Side-chain changes in a minibinder against a cyclic diguanosine monophosphate-binding protein

The binder covered a patch of strands and loops, flanked by an arginine-rich helix, on a cyclic diguanosine monophosphate-binding protein from Pseudomonadota. However plausible, the structures and binding effects described here were computed, not measured.

Target sequence: MKSDPAAERRRFQRFNFEGTVRLYSGTAMWETKLVDVSLKGVLIERPAEWNGKIGGGYRMDLRINNSVIISMGVSIAHIMPHRLGCRWEKIDLDSFAQLKRLIELNLGDPALLNRELSALGS

Starting sequence of the 89-residue helical binder: SMTLEERAEELLEAIGDDREKAKEVVREILEVVEEEEDVDVAVQRGFNILGEKVSEEVLDDADEAFYDAFVAALDLEEIREALEEVLEN

Folding the sequences together gives this model.
């Protein structure tokens, strides 16, 4: 069945890359694993000993395939027993270009990517 | 690619083997969605209901199904409609 973008209801594709994540707040640091990533945010494994709150702000370093490093601000949007849902809050232009490139390579459809980028900018 | 309704059916299946009991959990989540005005708050209360009602053996799968189906940028009306469709089937 042909995909109808309006019927899918999801605004941002998510991608399961193997990667590691570091969260920073002041002098504290937590290291965990990436679960998936999109232009809107990132799902990660909940770090051991992390006890923050929804809305908390962190700097995130995301390393994918040992070679791609994305460093951006995030906020905690959702808390699960073993996962955290994070939303991108502060976008460094170089890191955003790397995120866009990563998604572009995995979407294979530049028109869909342009629609997702437009949704972020509006 | 799966529709949001199909992903909500995956949630129902992930919650448990007894469909009617799983629908009771989904109905509790729907009540929260109807009550709240902030999508992030409503979704988090949904995760809290899963944590209270779903067995530990399957909770990670249920959380991921709920996240995959609803957390990716839907508004409250879209979430409500999807949950209602699951409950009617």
């Amino acid at each position: 069945m042909k995909s109808d973008p309006a019927a899918e209801r999801r605004r941002f594709q998510r991608f399961n890359f193997e990667g590691t994540v570091r969260l920073y707040s002041g002098t504290a640091m937590w290291e965990t694993k990436l679960v998936d990533v999109s232009l809107k945010g990132v799902l990660i494994e909940r770090p051991a000993e992390w006890n923050g709150k929804i809305g908390g702000g962190y700097r995130m370093d995301l390393r994918i395939n040992n070679s791609v490093i994305i460093s951006m601000g995030v906020s905690i949007a959702h808390i699960m027993p073993h996962r955290l849902g994070c939303r991108w809050e502060k976008i460094d232009l170089d890191s955003f270009a790397q995120l866009k490139r990563l998604i572009e390579l995995n979407l294979g459809d530049p028109a869909l990517l342009n629609r997702e980028l437009s949704a972020l900018g509006s | 690619s799966m529709t949001l309704e199909e992903r909500a059916e995956e949630l129902l299946e992930a919650i448990g083997d007894d469909r009617e009991k799983a629908k009771e959990v989904v109905r509790e989540i729907l009540e929260v969605v109807e009550e709240e005005e902030d999508v992030d708050v409503a979704v988090q209360r949904g995760f809290n209901i899963l944590g209270e009602k779903v067995s530990e053996e399957v909770l990670d799968d249920a959380d991921e199904a709920f996240y995959d189906a609803f957390v990716a940028a839907l508004d409250l009306e879209e979430i409500r409609e999807a949950l209602e469709e699951v409950l009617e089937n």

Each mutant was compared with the parent sequence, meaning the best design up to that point. Changes were carried forward only where stated.

L74I altered a binder loop residue that grazed target R11. After the change, the binder showed parity in predicted affinity with the parent sequence. I74 rested against target R10, which lost its salt bridge to binder D68, so the effects may have cancelled.

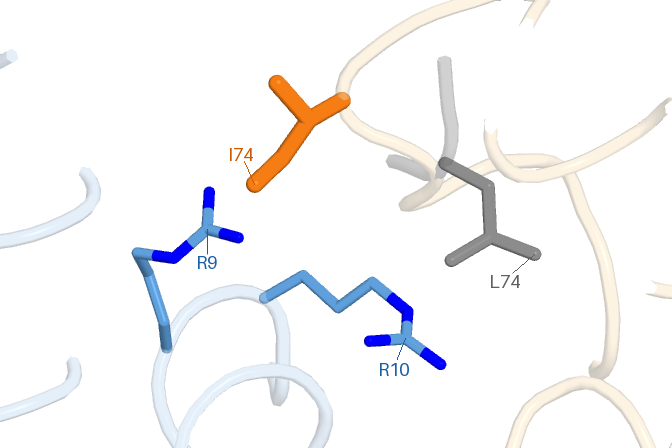
L74I beside target R9 and R10, with the old side chain gray, the new one orange and target residues blue. In every panel, a dashed line is a polar contact in that particular model; the text goes by what most predictions agree on, which may be fewer bonds.

D63F put an aromatic ring in place of a helix 4 aspartate that lay against target M80. Relative to the parent sequence, it weakened the modelled association. No reliable binding pose emerged, possibly because the ring was too bulky for this site.

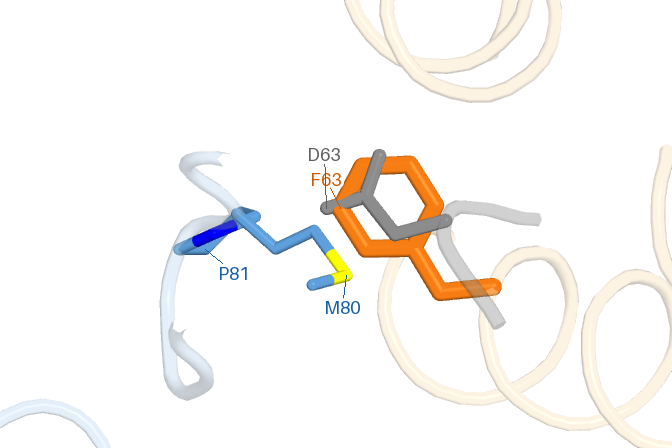
D63F with target M80 and P81.

D68R reversed the charge of a helix 4 residue that formed a salt bridge with target R10. Predicted binding went up, and the change was kept. The binder shifted, setting R68 against target D36, although near the like charge of target R14. Binder D60 and E64 gained salt bridges to target R83 and R14, respectively. A positive charge probably suited the neighborhood of that target aspartate better.

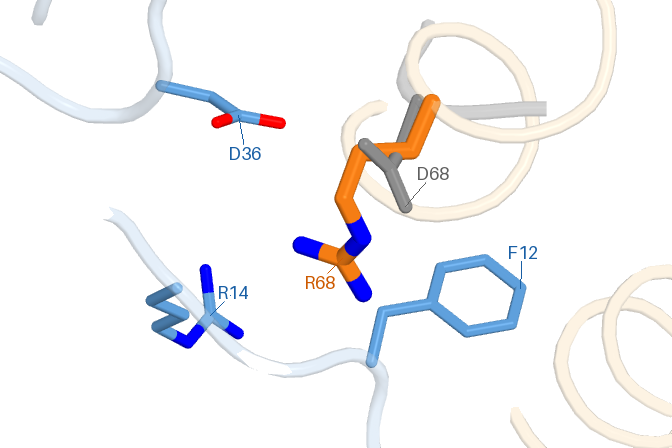
D68R with target F12, R14 and D36.

R68P replaced the arginine lying against target D36 with proline. In this mutant, the binder's computed hold on the target was far weaker. It could not be placed with confidence, probably because proline both removed the charge and disrupted the backbone hydrogen bonding of helix 4.

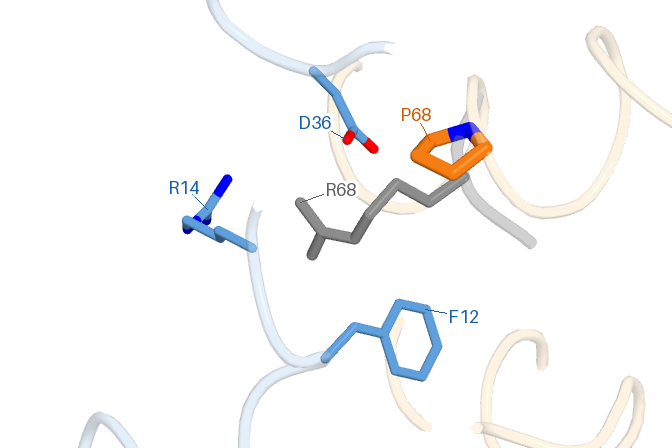
R68P with target F12, R14 and D36.

E64L substituted leucine for a helix 4 glutamate that paired with target R14 and touched target V35 and L43. The binder showed a gain in predicted affinity, and L64 joined the parent sequence. The leucine only brushed target V35, L43 and R83, while binder D60 traded its salt bridge with target R83 for a backbone hydrogen bond. Removing a charge from beside nonpolar side chains may have outweighed the lost pairings.

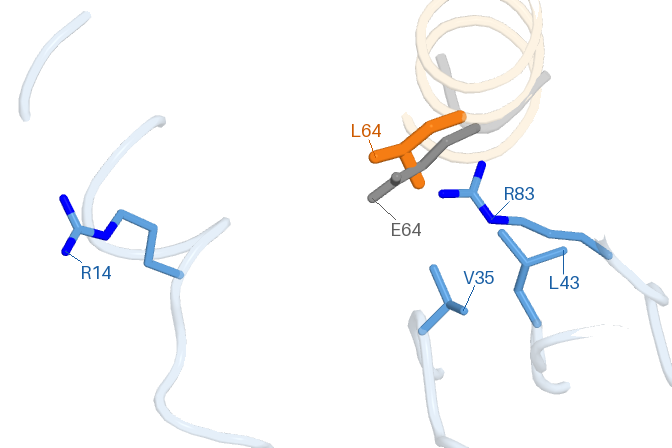
E64L with target R14, V35, L43 and R83.

Q44L changed a helix 3 glutamine that contacted target I54 and hydrogen-bonded to the backbone of target I79. It greatly weakened the predicted association, leaving no dependable pose. Leucine is similar in size but lacks the amide, which suggested that the hydrogen bond helped anchor the binder.

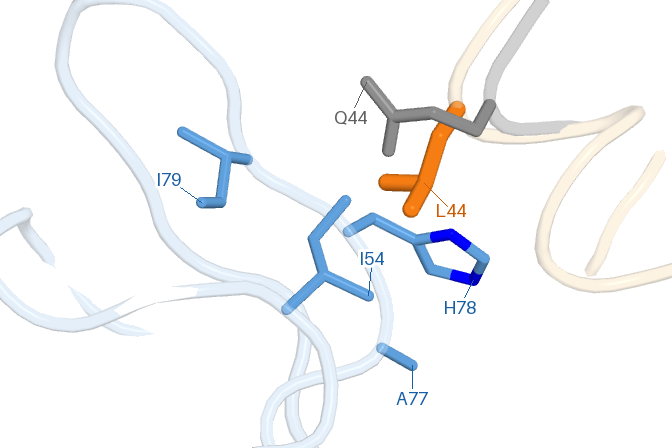
Q44L with target I54, A77, H78 and I79.

L64P placed proline where leucine had lightly touched target V35, L43 and R83. Modelled binding went down sharply. P64 contacted target L43, but the binder shifted, separating its L59 from target P81 and its D60 from target H82. Proline probably distorted this stretch of helix 4.

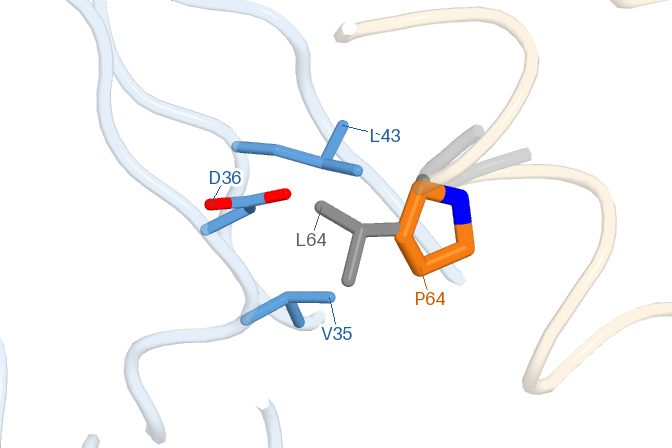
L64P with target V35, D36 and L43.

A72I enlarged a helix 4 residue in marginal contact with target S38 and K40. The mutant's predicted hold was essentially unchanged. Isoleucine made the same glancing contacts, and binder R68 stopped packing against target D36. The added bulk apparently found no pocket to fill.

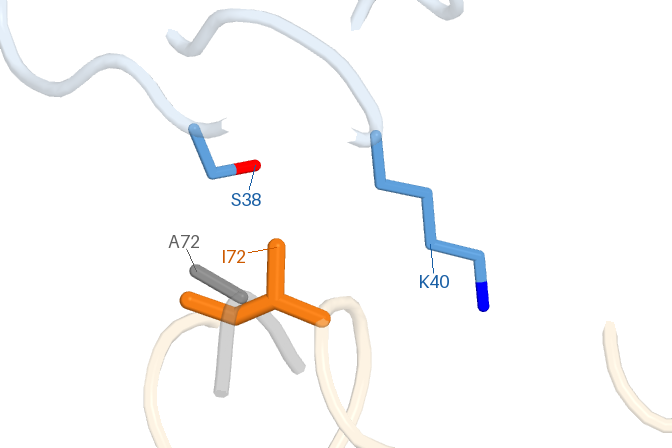
A72I with target S38 and K40.

D63L exchanged the aspartate next to target M80 for leucine. The binder showed a large loss in computed affinity relative to the parent sequence. L63 still met target M80, but binder L59 came away from target P81. As with phenylalanine, a nonpolar group seemed a poor substitute for the small, charged aspartate, even beside a methionine.

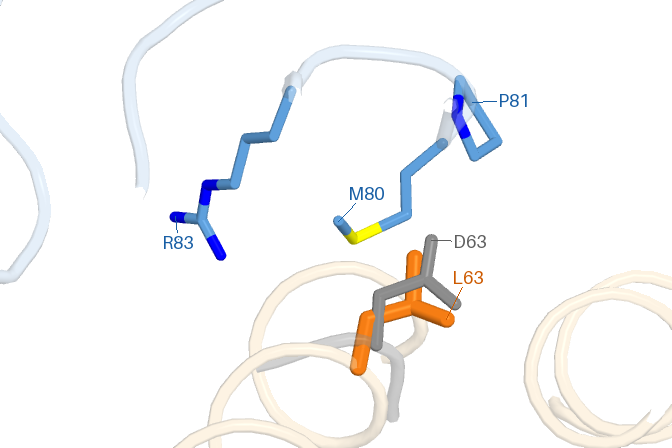
D63L with target M80, P81 and R83.

Q44W replaced the glutamine that engaged target I54 and the I79 backbone with tryptophan. It weakened the modelled association severely. The binder adopted a different pose, with W44 against target L39, K100, I103, E104 and L107. Like leucine, the large ring presumably could not reproduce the amide's fit at the original site.

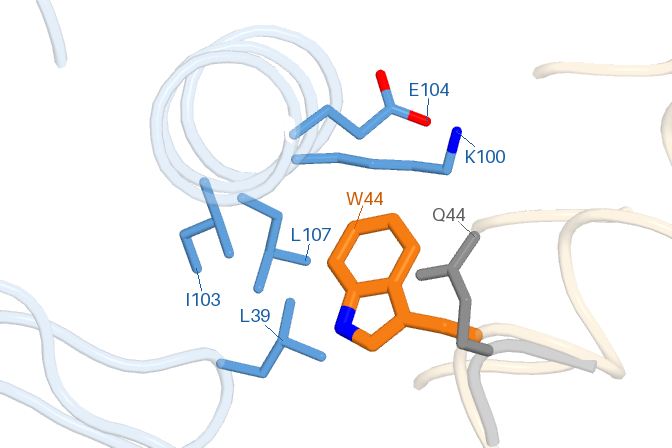
Q44W with target L39, K100, I103, E104 and L107.

R68E reversed the charge of the arginine, which in the parent sequence now formed a salt bridge with target D36. Predicted binding went down. E68 leaned on target F12 but brought its negative charge close to target D36. Repulsion was a likely cause, consistent with arginine also outperforming aspartate here.

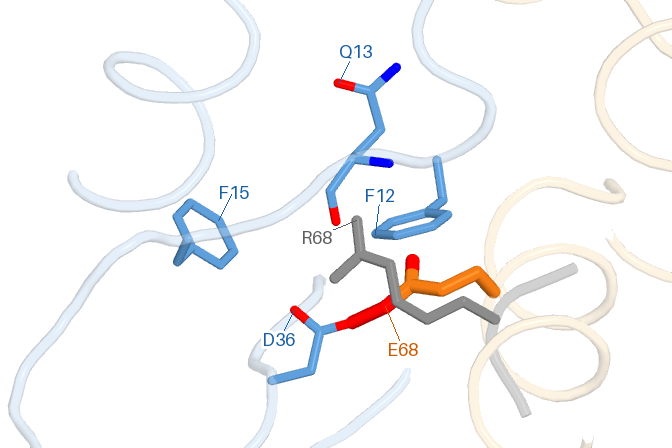
R68E with target F12, Q13, F15 and D36.

M2G removed a side chain near the binder's amino terminus that had no lasting contact with the target. The computed hold remained about the same. Glycine likewise stayed clear of the target, which probably explained the tolerance, although binder Q44 picked up a hydrogen bond to target H78.

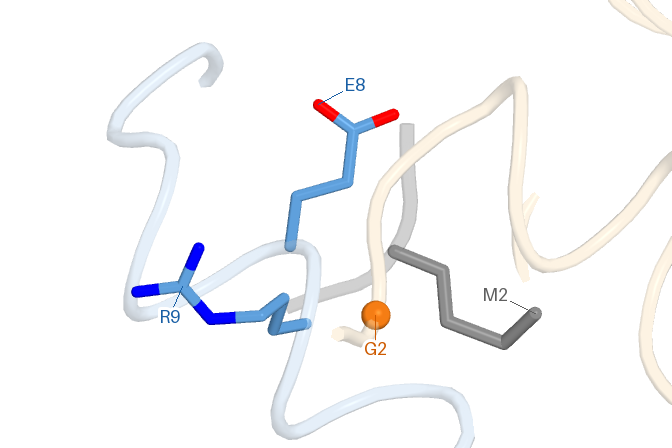
M2G with target E8 and R9.

Y67M swapped a helix 4 tyrosine resting on target L43 for methionine. The binder showed a steep loss in predicted affinity, and its position on the target became uncertain. A flexible chain probably could not replace the broad, rigid ring and its hydrogen-bonding hydroxyl.

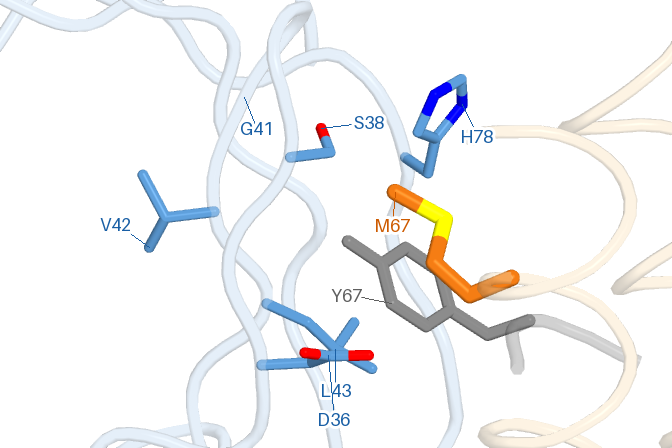
Y67M with target D36, S38, G41, V42, L43 and H78.

F70H introduced histidine at a helix 4 position where phenylalanine made no consistent target contact. It strengthened the predicted association and was carried forward. H70 lightly touched target K40 and H78. Hydrogen bonds appeared between binder Q44 and target H78, binder Y67 and the target V42 backbone, and the binder A73 backbone and target K40. The smaller, polar ring may have let this region settle closer.

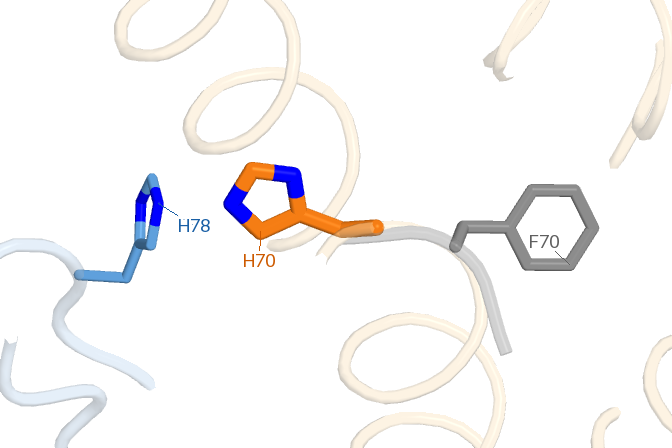
F70H with target H78.

D40W put tryptophan in place of a helix 3 aspartate that formed a salt bridge with target R87. Computed binding fell markedly, and no well-defined complex was obtained. The lost charge pair, the added bulk or both could have been responsible.

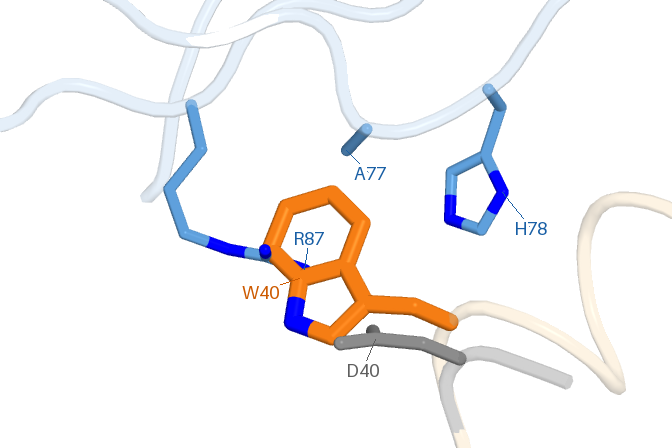
D40W with target A77, H78 and R87.

D63H replaced the aspartate against target M80 with a polar ring. The mutant's modelled hold was weaker. Histidine preserved that contact, but binder L59 again parted from target P81. Polarity alone thus seemed insufficient, pointing to the small size or negative charge of aspartate.

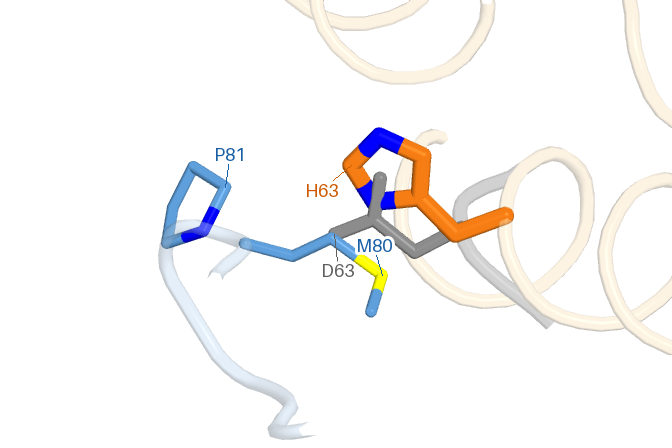
D63H with target M80 and P81.

A69L enlarged a helix 4 residue that had no stable contact with the target. The binder showed a gain in predicted affinity, and the change was retained. L69 also stayed off the target, while binder V71 came to rest on target S38. The effect may have been indirect, as the residue's own contacts did not explain it.

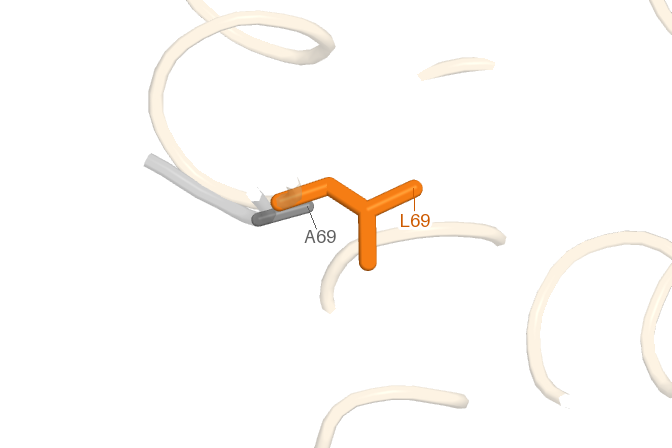
A69L, with no target residue near enough to be drawn.

E10Y substituted tyrosine for a helix 1 glutamate that lay against target R9 and formed a salt bridge with it. The change did not appreciably alter the predicted association. Y10 only skimmed target F12, suggesting that the salt bridge contributed little.

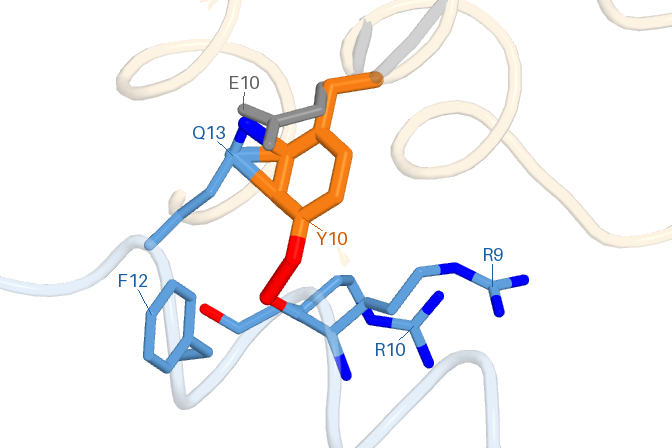
E10Y with target R9, R10, F12 and Q13.

The best design overall carried E64L/D68R/A69L/F70H and was predicted to bind far better than the starting binder.

Final sequence: SMTLEERAEELLEAIGDDREKAKEVVREILEVVEEEEDVDVAVQRGFNILGEKVSEEVLDDADLAFYRLHVAALDLEEIREALEEVLEN

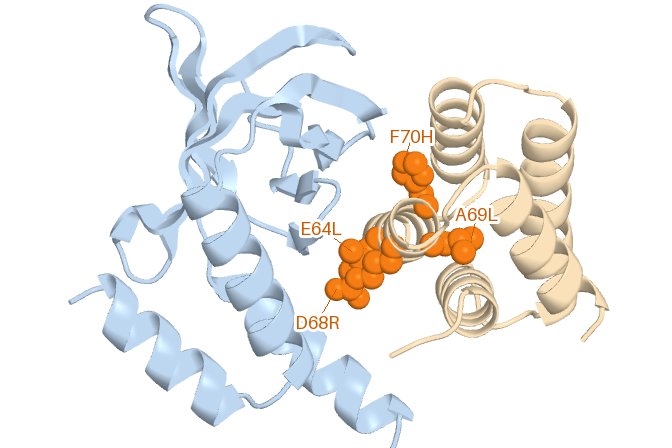
The final complex, with the target pale blue, the binder pale orange and the E64L/D68R/A69L/F70H side chains as orange spheres.

The predictions favored an interface carried by binder helices 3 and 4. On helix 3, they favored an acidic residue at position 40 facing target R87, and a glutamine amide at 44 bonded to target H78 and the I79 backbone. Binder V43 and F47 covered target H78, while binder L59 and D60 engaged target P81 through R83, although these positions were not varied.

On helix 4, the predictions favored a small aspartate at 63 beside target M80, nonpolar leucine at 64, aromatic tyrosine at 67 over target L43, and a positive charge at 68 opposite target D36. Leucine was preferred at 69, as was histidine at 70, which hydrogen-bonded to target H78 in the final model. Binder positions 2, 10, 72 and 74 tolerated the changes tried without benefit. The predictions argued against proline within helix 4, an acid at 68, larger side chains at 63, loss of the tyrosine at 67, and hydrophobic replacements for the polar anchors at 40 and 44.